# Editing a nanobody against a COG3650 family protein

A phenylalanine on a strand of the target sits amid several hydrophobic side chains of the starting nanobody. The target is a COG3650 family protein from Novosphingobium, possibly just one domain of it. All structures and binding outcomes here are computed, not measured.

Target sequence: MPGDAADHRPWNGITAQETVHFMGTEPFWNGTVGPRGLTYATPGDEKGETAPVTRFAGRGGVSFSGVLSDKPTTLVVTPGECSDGMSDARYPFIVTLRIGETTLKGCGWTDREPRSRTGG

Starting nanobody: QVQLQESGGGLVQAGGSLRLSCAASGRTDGIAAMAWFRQTPGKEREFVAAITRKKKKPLYADSVKGRLTISRGNAKNTVSLQMNVLKPDDTAVYYCAAIEFEGDGFRFYWGQGTQVTVSS

Computed backbone of the complex, before any changes:
């Protein structure tokens, strides 16, 4: 059970070899994070910026730390049902991304834990 | 391909108003949202406001809440941005965008932009 104080094992819902896909819509941002680093894209930079990250698997999720645009960056992925707020899609992970002083909330998924059918 | 046509920009004194309009044409069936962004020289495009096909409640950047209002136009895939109590900081090129979900992220179609200049 994630978050059990007696359970010191790292959460294993996303392995170090897996890529997490993520997106948010308030406002729009998207990207990936995994063994090849973190790629963060916005409407103003659609190709995105890619940076190396250090992964940490806690009891309730995984986090990835690095630097984007010279700002400390942390992306946290936790299990939980998530909605993008603009479609009927449901996502298995909640994503919190901090870049410097900016905090963004969005949704994530992996190939093993896909999002549901999108509404379009 | 989606084409966007913007209109309504211009020069206005601080405290004044402008109304921007945008129409999307072409292959519009996949448009999930339409939005306004703005850009000053040397900065990335900044989100201003969005309205979605599925949810009628608009989204706004905090910096523009209460002053700028996005609404649907009379024609399909038309939006407008009513801009009130304009400040010199609102000076920018304003871009209309049509947004589709594509793969794991978004596809953005952009207009050519319309200049808004707010003099003090």
């Amino acid at each position: 059970m994630p978050g059990d104080a007696a359970d010191h094992r790292p959460w294993n819902g996303i392995t170090a070899q897996e890529t997490v896909h993520f997106m948010g819509t308030e406002p729009f941002w998207n990207g990936t994070v995994g063994p090849r680093g973190l790629t963060y894209a916005t409407p103003g930079d659609e190709k995105g910026e890619t940076a190396p990250v250090t992964r940490f698997a806690g009891r309730g999720g995984v986090s990835f730390s690095g630097v984007l645009s010279d700002k400390p960056t942390t992306l946290v992925v936790t299990p939980g049902e998530c909605s993008d707020g603009m479609s009927d899609a449901r996502y298995p992970f909640i994503v919190t991304l901090r870049i410097g002083e900016t905090t963004l909330k969005g949704c994530g998924w992996t190939d093993r834990e896909p999002r549901s059918r999108t509404g379009g | 391909q989606v084409q966007l046509q913007e209109s309504g920009g211009g020069l206005v004194q601080a405290g004044g108003s402008l109304r921007l309009s945008c129409a999307a044409s072409g292959r519009t069936d996949g448009i999930a949202a339409m939005a306004w962004f703005r850009q000053t020289p040397g900065k990335e495009r900044e989100f201003v406001a969005a309205i979605t096909r599925k949810k009628k409640k608009p989204l706004y950047a905090d910096s523009v809440k209460g002053r700028l209002t996005i609404s649907r136009g009379n024609a399909k895939n038309t939006v407008s941005l009513q801009m009130n109590v304009l400040k010199p900081d609102d000076t920018a090129v304003y871009y209309c965008a049509a947004i589709e979900f594509e793969g794991d992220g978004f596809r953005f179609y952009w207009g050519q932009g319309t200049q808004v200049t707010v003099s003090s």

Numbering runs sequentially along each chain rather than following an antibody scheme. Residues belong to the nanobody unless marked as the target's.

That central phenylalanine, target Phe28, meets framework residues Phe37 and Phe47, Ala50 in CDR2, and Ile99, Phe106 and Phe108 in CDR3. Each design below modifies the working design, the best so far, which is initially the starting nanobody.

## Lys54 to Ser

Lys54, in CDR2, forms a salt bridge with target Asp88. Serine presumably leaves binding on par with the working design, which stays. Ser54 hydrogen-bonds to the backbone of target Met86 and Ser87, perhaps offsetting the lost bridge.

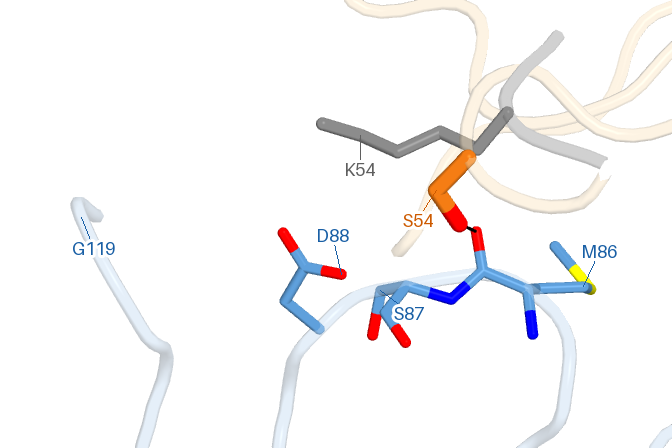
Lys54 to Ser near target Met86, Ser87 and Asp88, with the old side chain gray, the new one orange and the target's residues blue. Dashes in these pictures mark polar contacts in a single prediction; the text counts only contacts that most of the models share.

## Lys55 to Ile, Phe106 to Arg

Lys55, in CDR2, touches target Gly85, while Phe106 lies against target Met23, Thr25, Phe28 and Asn30. With both edits, the complex is predicted to form far less readily. No reliable binding arrangement emerges. A charge may be unwelcome in this largely nonpolar spot, though Ile55 could also contribute.

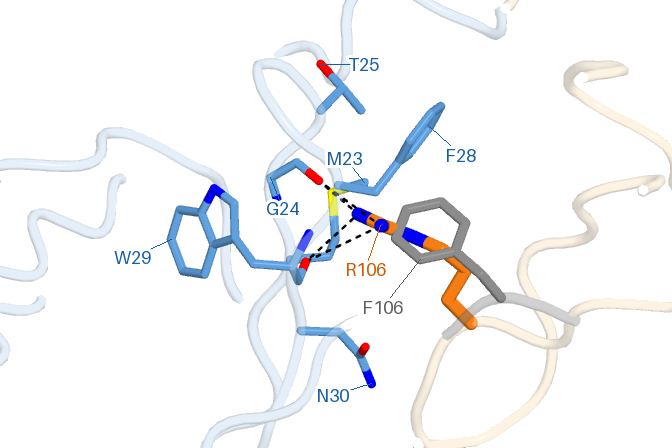
Phe106 to Arg near target Met23, Thr25, Phe28 and Asn30.

## Phe101 to Arg

Phe101, in CDR3, contacts target Met23 and Ser87. The edit's predicted class is affinity-neutral, and it is not kept. Arg101 gains a salt bridge to target Asp84 and a hydrogen bond to target Tyr91. Repulsion from target Arg115 may cancel these gains, as may Phe37 and Phe47 leaving target Phe28.

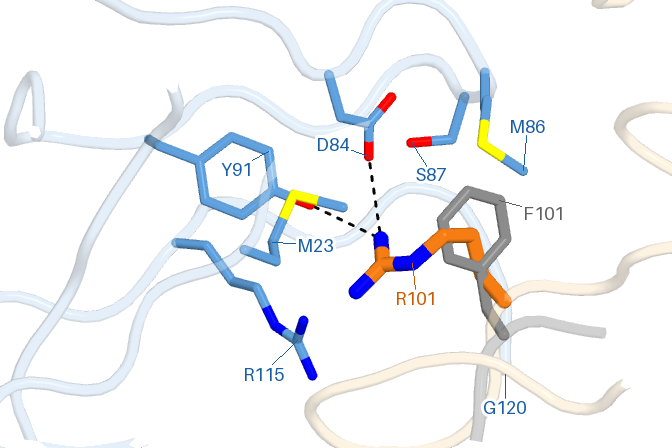
Phe101 to Arg near target Met23, Asp84, Tyr91 and Arg115.

## Ile99 to Leu, Gly105 to Arg

Ile99 rests on target Phe28, and Gly105, also in CDR3, grazes target Asn30. Against the working design, predicted binding is weaker. Leu99 adds target Met86 and Arg105 finds no steady partner. Phe101, Asp104 and Phe106 all lose contacts, suggesting a disturbed loop.

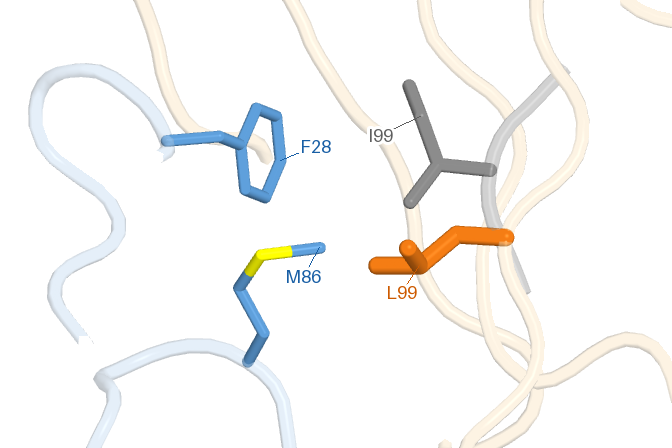
Ile99 to Leu near target Phe28 and Met86.

## Ala33 to Trp

Ala33, in CDR1, only brushes target Met86. Tryptophan is expected to make the binder inferior to the working design. Its ring reaches target Phe28 and Met86, but Phe37, Lys55 and Phe101 lose contacts, so the bulk probably displaces its neighbors.

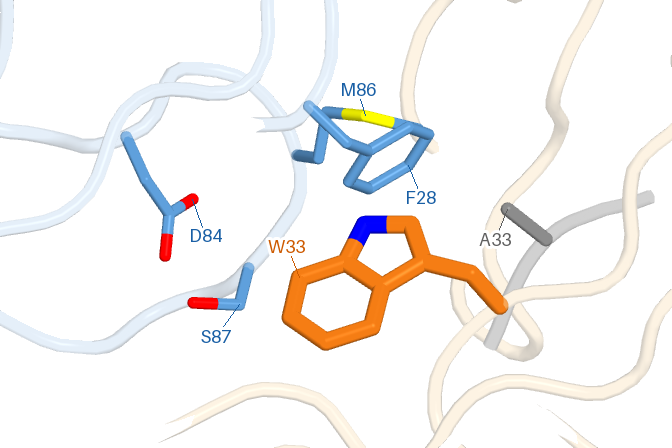
Ala33 to Trp near target Phe28 and Met86.

## Leu59 to Ala, Asp104 to Phe

Leu59, in CDR2, touches target Glu26. Asp104 lies against target His21 and Trp109, hydrogen-bonding to the histidine. After these edits, the modelled complex forms about as readily, and the working design stands. Ala59 still reaches target Glu26, and Phe104 contacts both target rings, which may compensate for the lost hydrogen bond.

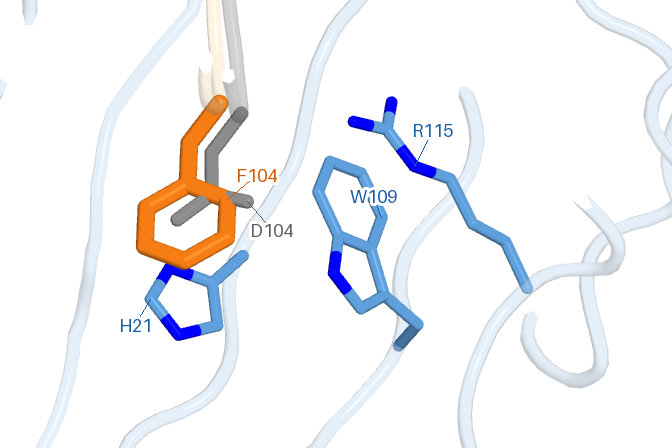
Asp104 to Phe near target His21 and Trp109.

## Gly105 to Trp, Phe108 to Met

Gly105 skims target Asn30, and Phe108 contacts target Phe28 and Pro43. The prediction classes this pair as affinity-reducing. Trp105 reaches target Asn30 and Ala41, while Met108 keeps only target Pro43. Either added bulk or lost aromatic contact could be responsible.

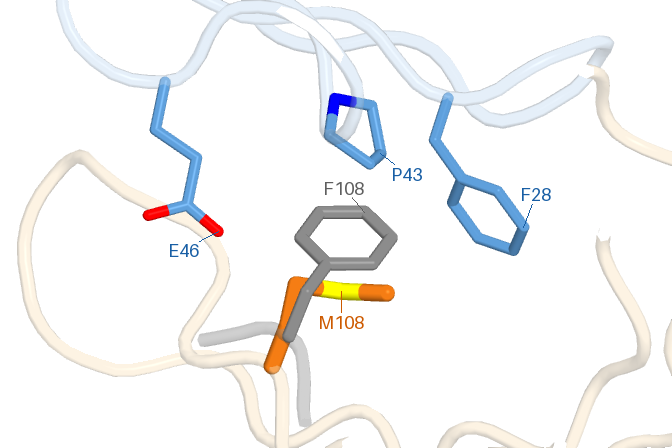
Phe108 to Met near target Phe28 and Pro43.

## Asp104 to Gly

Asp104 engages target His21 and Trp109. Compared with the working design, glycine gives weaker computed binding. It scarcely reaches either ring, so the side chain's packing and hydrogen bond are probably missed.

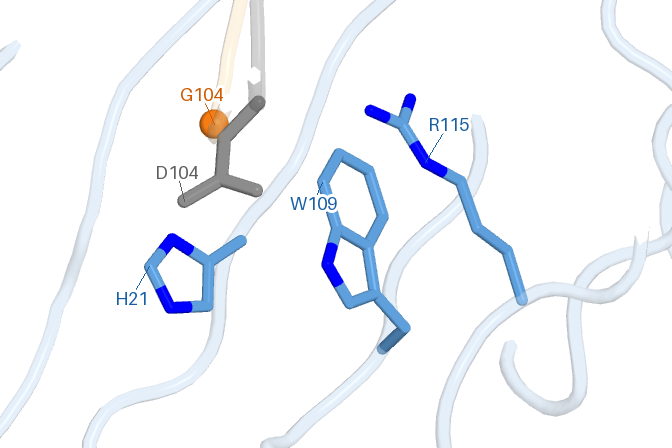
Asp104 to Gly near target His21 and Trp109.

## Phe106 to Leu, Phe108 to Ile

Both phenylalanines border target Phe28. The aliphatic replacements presumably make an inferior binder. Leu106 gives up target Thr25 and Asn30, Ile108 gives up target Phe28, and Asp104 loses its bond to target His21. Together they seem to fill the site less well.

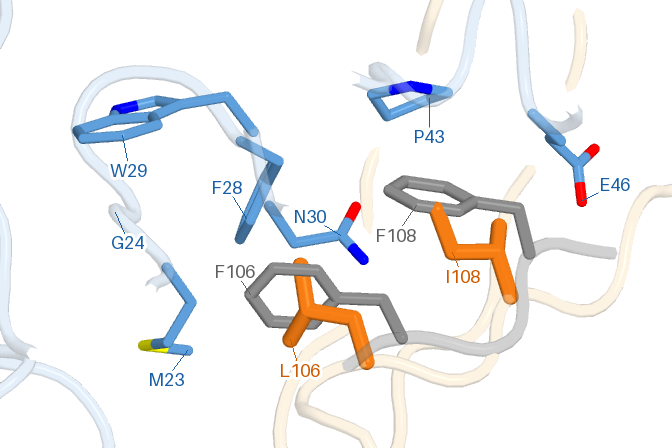
Phe106 to Leu and Phe108 to Ile near target Met23, Phe28, Asn30 and Pro43.

## Leu59 to Ile, Phe106 to Tyr

Leu59 meets target Glu26, and Phe106 spans target Met23, Thr25, Phe28 and Asn30. With these edits, the complex is expected to form less readily. Ile59 keeps its contact. Tyr106 hydrogen-bonds to the backbone of target Trp29 but loses target Thr25 and Asn30, perhaps because the hydroxyl repositions the ring.

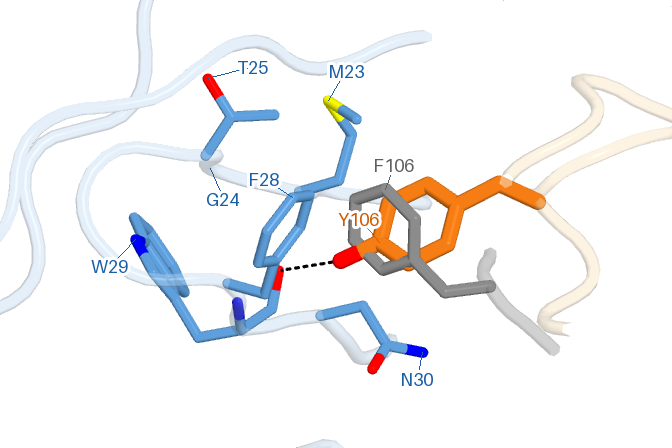
Phe106 to Tyr near target Thr25, Phe28, Trp29 and Asn30.

## Gly105 to Arg, Phe108 to Trp

Gly105 lightly touches target Asn30, while Phe108 rests on target Phe28 and Pro43. This design is classed as affinity-reducing in the prediction. Trp108 keeps both partners, and Arg105's backbone bonds to target Arg115. Phe106 leaves target Thr25, but the contacts offer no clear explanation.

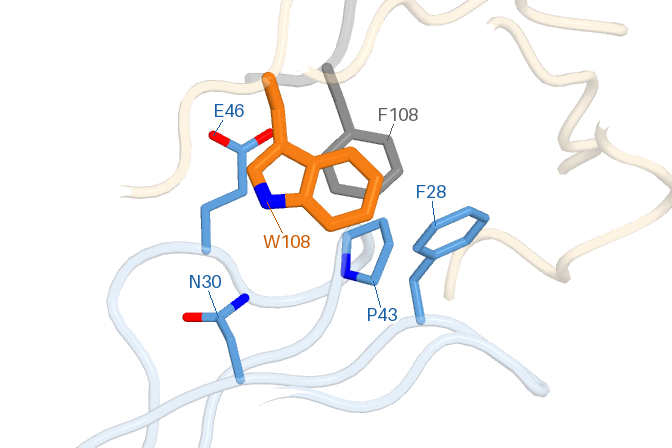
Phe108 to Trp near target Phe28 and Pro43.

## Gly105 to Ser, Phe106 to Thr

Gly105 sits at the edge of target Asn30, next to Phe106 and its contacts around target Phe28. Predicted binding is far weaker than the working design's. The nanobody shifts, Ser105's backbone bonds to target Arg115, and Thr106 merely grazes that arginine. Threonine is probably too short to fill the ring's place.

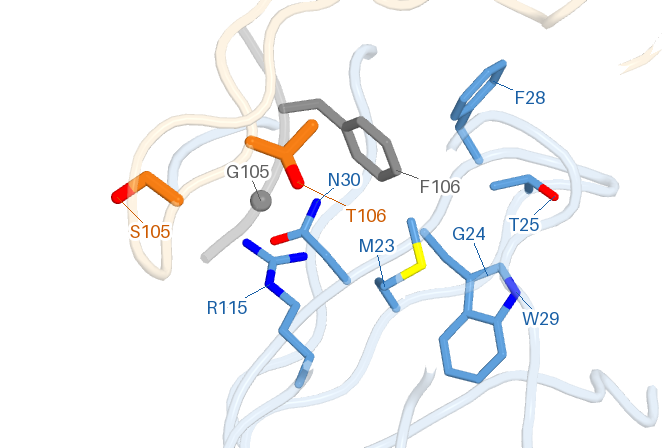
Gly105 to Ser and Phe106 to Thr near target Met23, Phe28, Asn30 and Arg115.

## Thr52 to Val, Leu59 to Ala

In CDR2, Thr52 contacts target Met86 and Leu59 contacts target Glu26. The edited binder is expected to match the working design and is not adopted. Val52 keeps its contact while Ala59 loses hold, suggesting that neither the hydroxyl nor the leucine is essential.

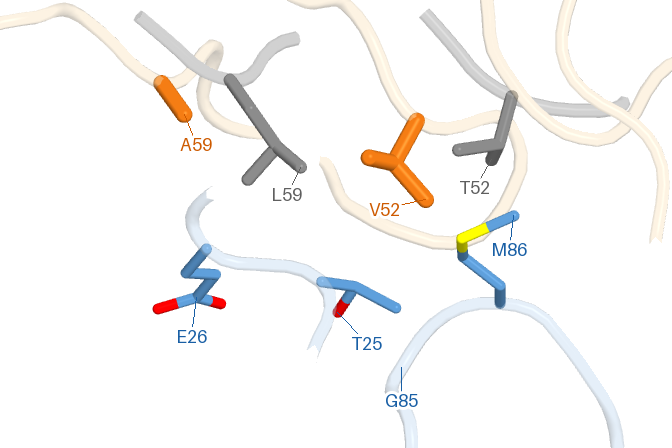
Thr52 to Val and Leu59 to Ala near target Glu26 and Met86.

## Lys55 to Asn, Phe106 to Gln

Lys55 touches target Gly85, and Phe106 covers the patch around target Met23 and Phe28. The edited complex forms about as readily in the prediction, so nothing is carried forward. Asn55 hardly reaches the target. Gln106 retains target Met23 and Phe28 and bonds to the backbone of target Gly24, which may help make up for the ring.

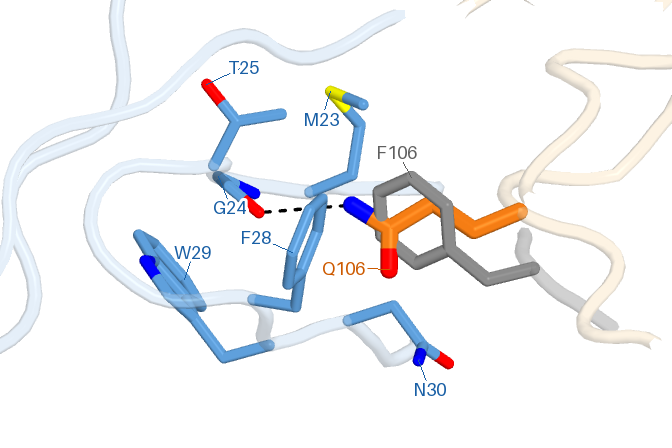
Phe106 to Gln near target Met23, Gly24 and Phe28.

## Asp104 to Leu

Asp104 contacts target His21 and Trp109. The computed classification for leucine is affinity-reducing. Leu104 touches only the histidine and cannot hydrogen-bond through its side chain. Alongside the glycine and phenylalanine designs, this suggests that reaching both target rings matters.

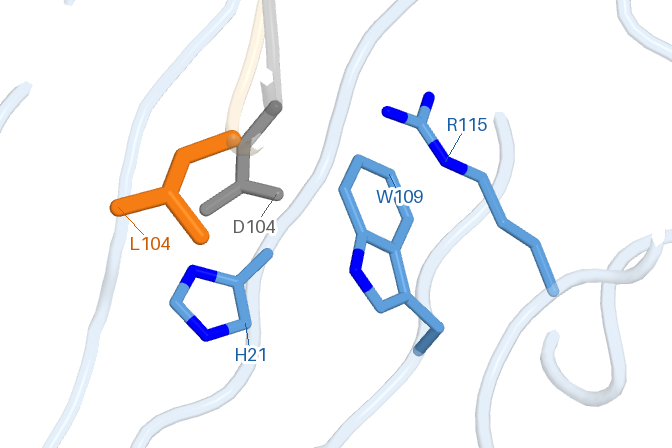
Asp104 to Leu near target His21 and Trp109.

## Thr52 to Ile, Phe108 to Ala

Thr52 touches target Met86, and Phe108 touches target Phe28 and Pro43. Predicted binding is stronger, and this becomes the working design. Ile52 spans target Phe28 and Met86, while Ala108 only skims the target. Ala33 now meets target Phe28, and Lys55 forms a salt bridge with target Glu26. Hydrophobic packing may have improved, though neither edit is tested alone.

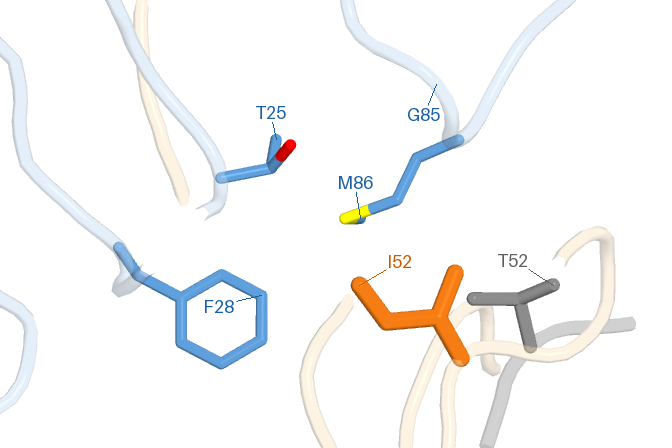
Thr52 to Ile near target Phe28 and Met86.

## Lys55 to His, Phe106 to Met

Lys55 pairs with target Glu26, and Phe106 now reaches target Trp29 and Met86 besides its earlier partners. These edits presumably leave the binder inferior to the working design. His55 touches target Glu26 without a salt bridge, and Met106 loses target Thr25 and Asn30. Either loss could matter.

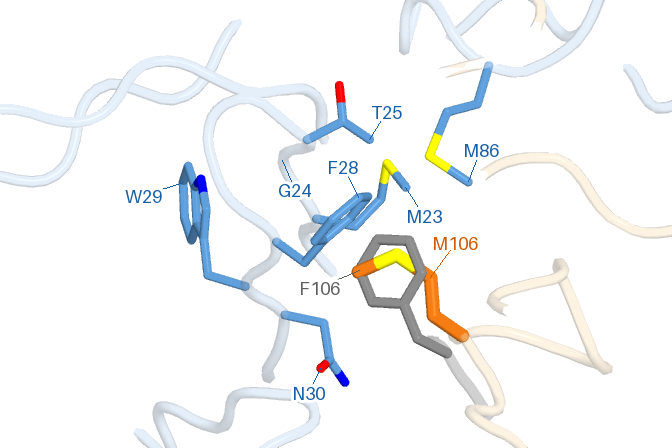
Phe106 to Met near target Met23, Thr25, Phe28 and Asn30.

## Gly105 to Arg, Arg107 to Ile

In CDR3, Gly105 grazes target Asn30 and Arg107 has no lasting partner. With both edits, the complex is predicted to form more readily, and both join the working design. The new residues hardly touch the target, but Phe106 gains a backbone hydrogen bond to target Asn30, while Lys54 loses its salt bridge. The benefit may come from loop shape and depend on context, since earlier designs with Arg105 fared worse.

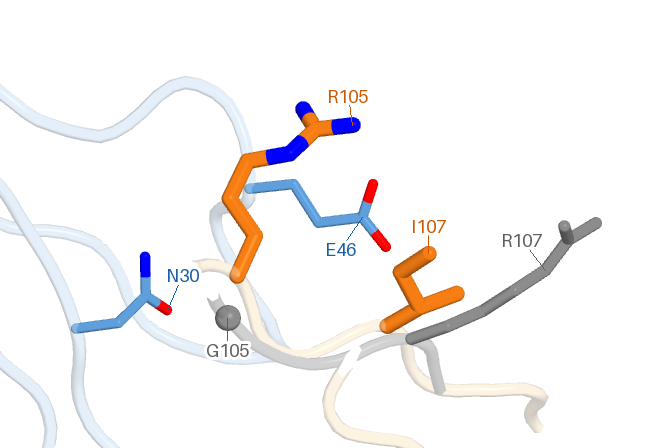
Gly105 to Arg and Arg107 to Ile near target Asn30 and Glu46.

## Pro58 to Thr

Pro58, in CDR2, makes no steady target contact. The edit's predicted class is affinity-enhancing, and it is kept. Thr58 makes no steady contact either, but Lys54 and Lys55 now form salt bridges with target Asp88. Removing proline's backbone constraint may let the loop settle there.

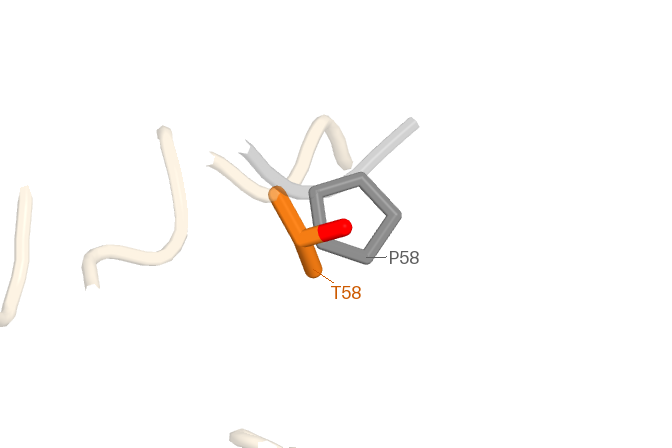
Pro58 to Thr, with no target residue close enough to be drawn.

## The resulting nanobody

The best design carries Thr52 to Ile, Pro58 to Thr, Gly105 to Arg, Arg107 to Ile and Phe108 to Ala. It is predicted to bind far better than the start, with a confidently modelled interface.

Final sequence: QVQLQESGGGLVQAGGSLRLSCAASGRTDGIAAMAWFRQTPGKEREFVAAIIRKKKKTLYADSVKGRLTISRGNAKNTVSLQMNVLKPDDTAVYYCAAIEFEGDRFIAYWGQGTQVTVSS

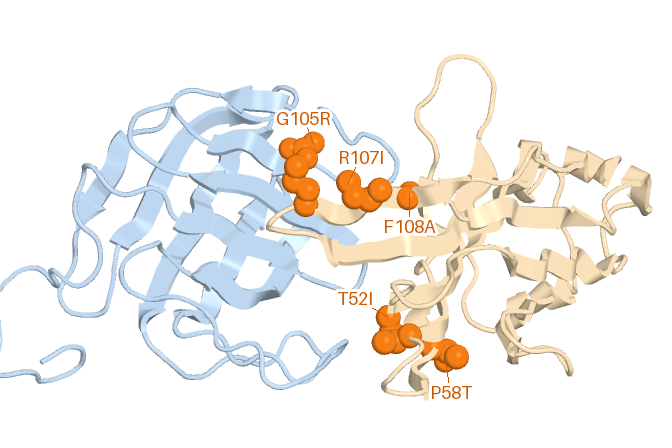
The whole final complex, with the target pale blue, the binder pale orange and side chains that differ from the start as orange spheres.

## What this target wants

The predictions favor a hydrophobic surround for target Phe28 and Met86, built from Phe47, Ile52, Ile99 and Phe106, with small residues at nanobody positions 33 and 50. Phenylalanine looks the safest choice at 106, where only glutamine, paired with Asn55, holds level. Position 108 needs no ring when Ile52 is present.

Around that core, they favor a side chain at 104 that reaches target His21 and Trp109, as aspartate and phenylalanine do. Lysines in CDR2 suit target Glu26 and Asp88, although Lys54 can give way to serine. Residues with little direct contact, Thr58 and the Arg105 and Ile107 pair, appear to help by positioning the loops.

The predictions disfavor tryptophan at 33, glycine or leucine at 104, and, most sharply, the paired edits that put arginine or threonine at 106.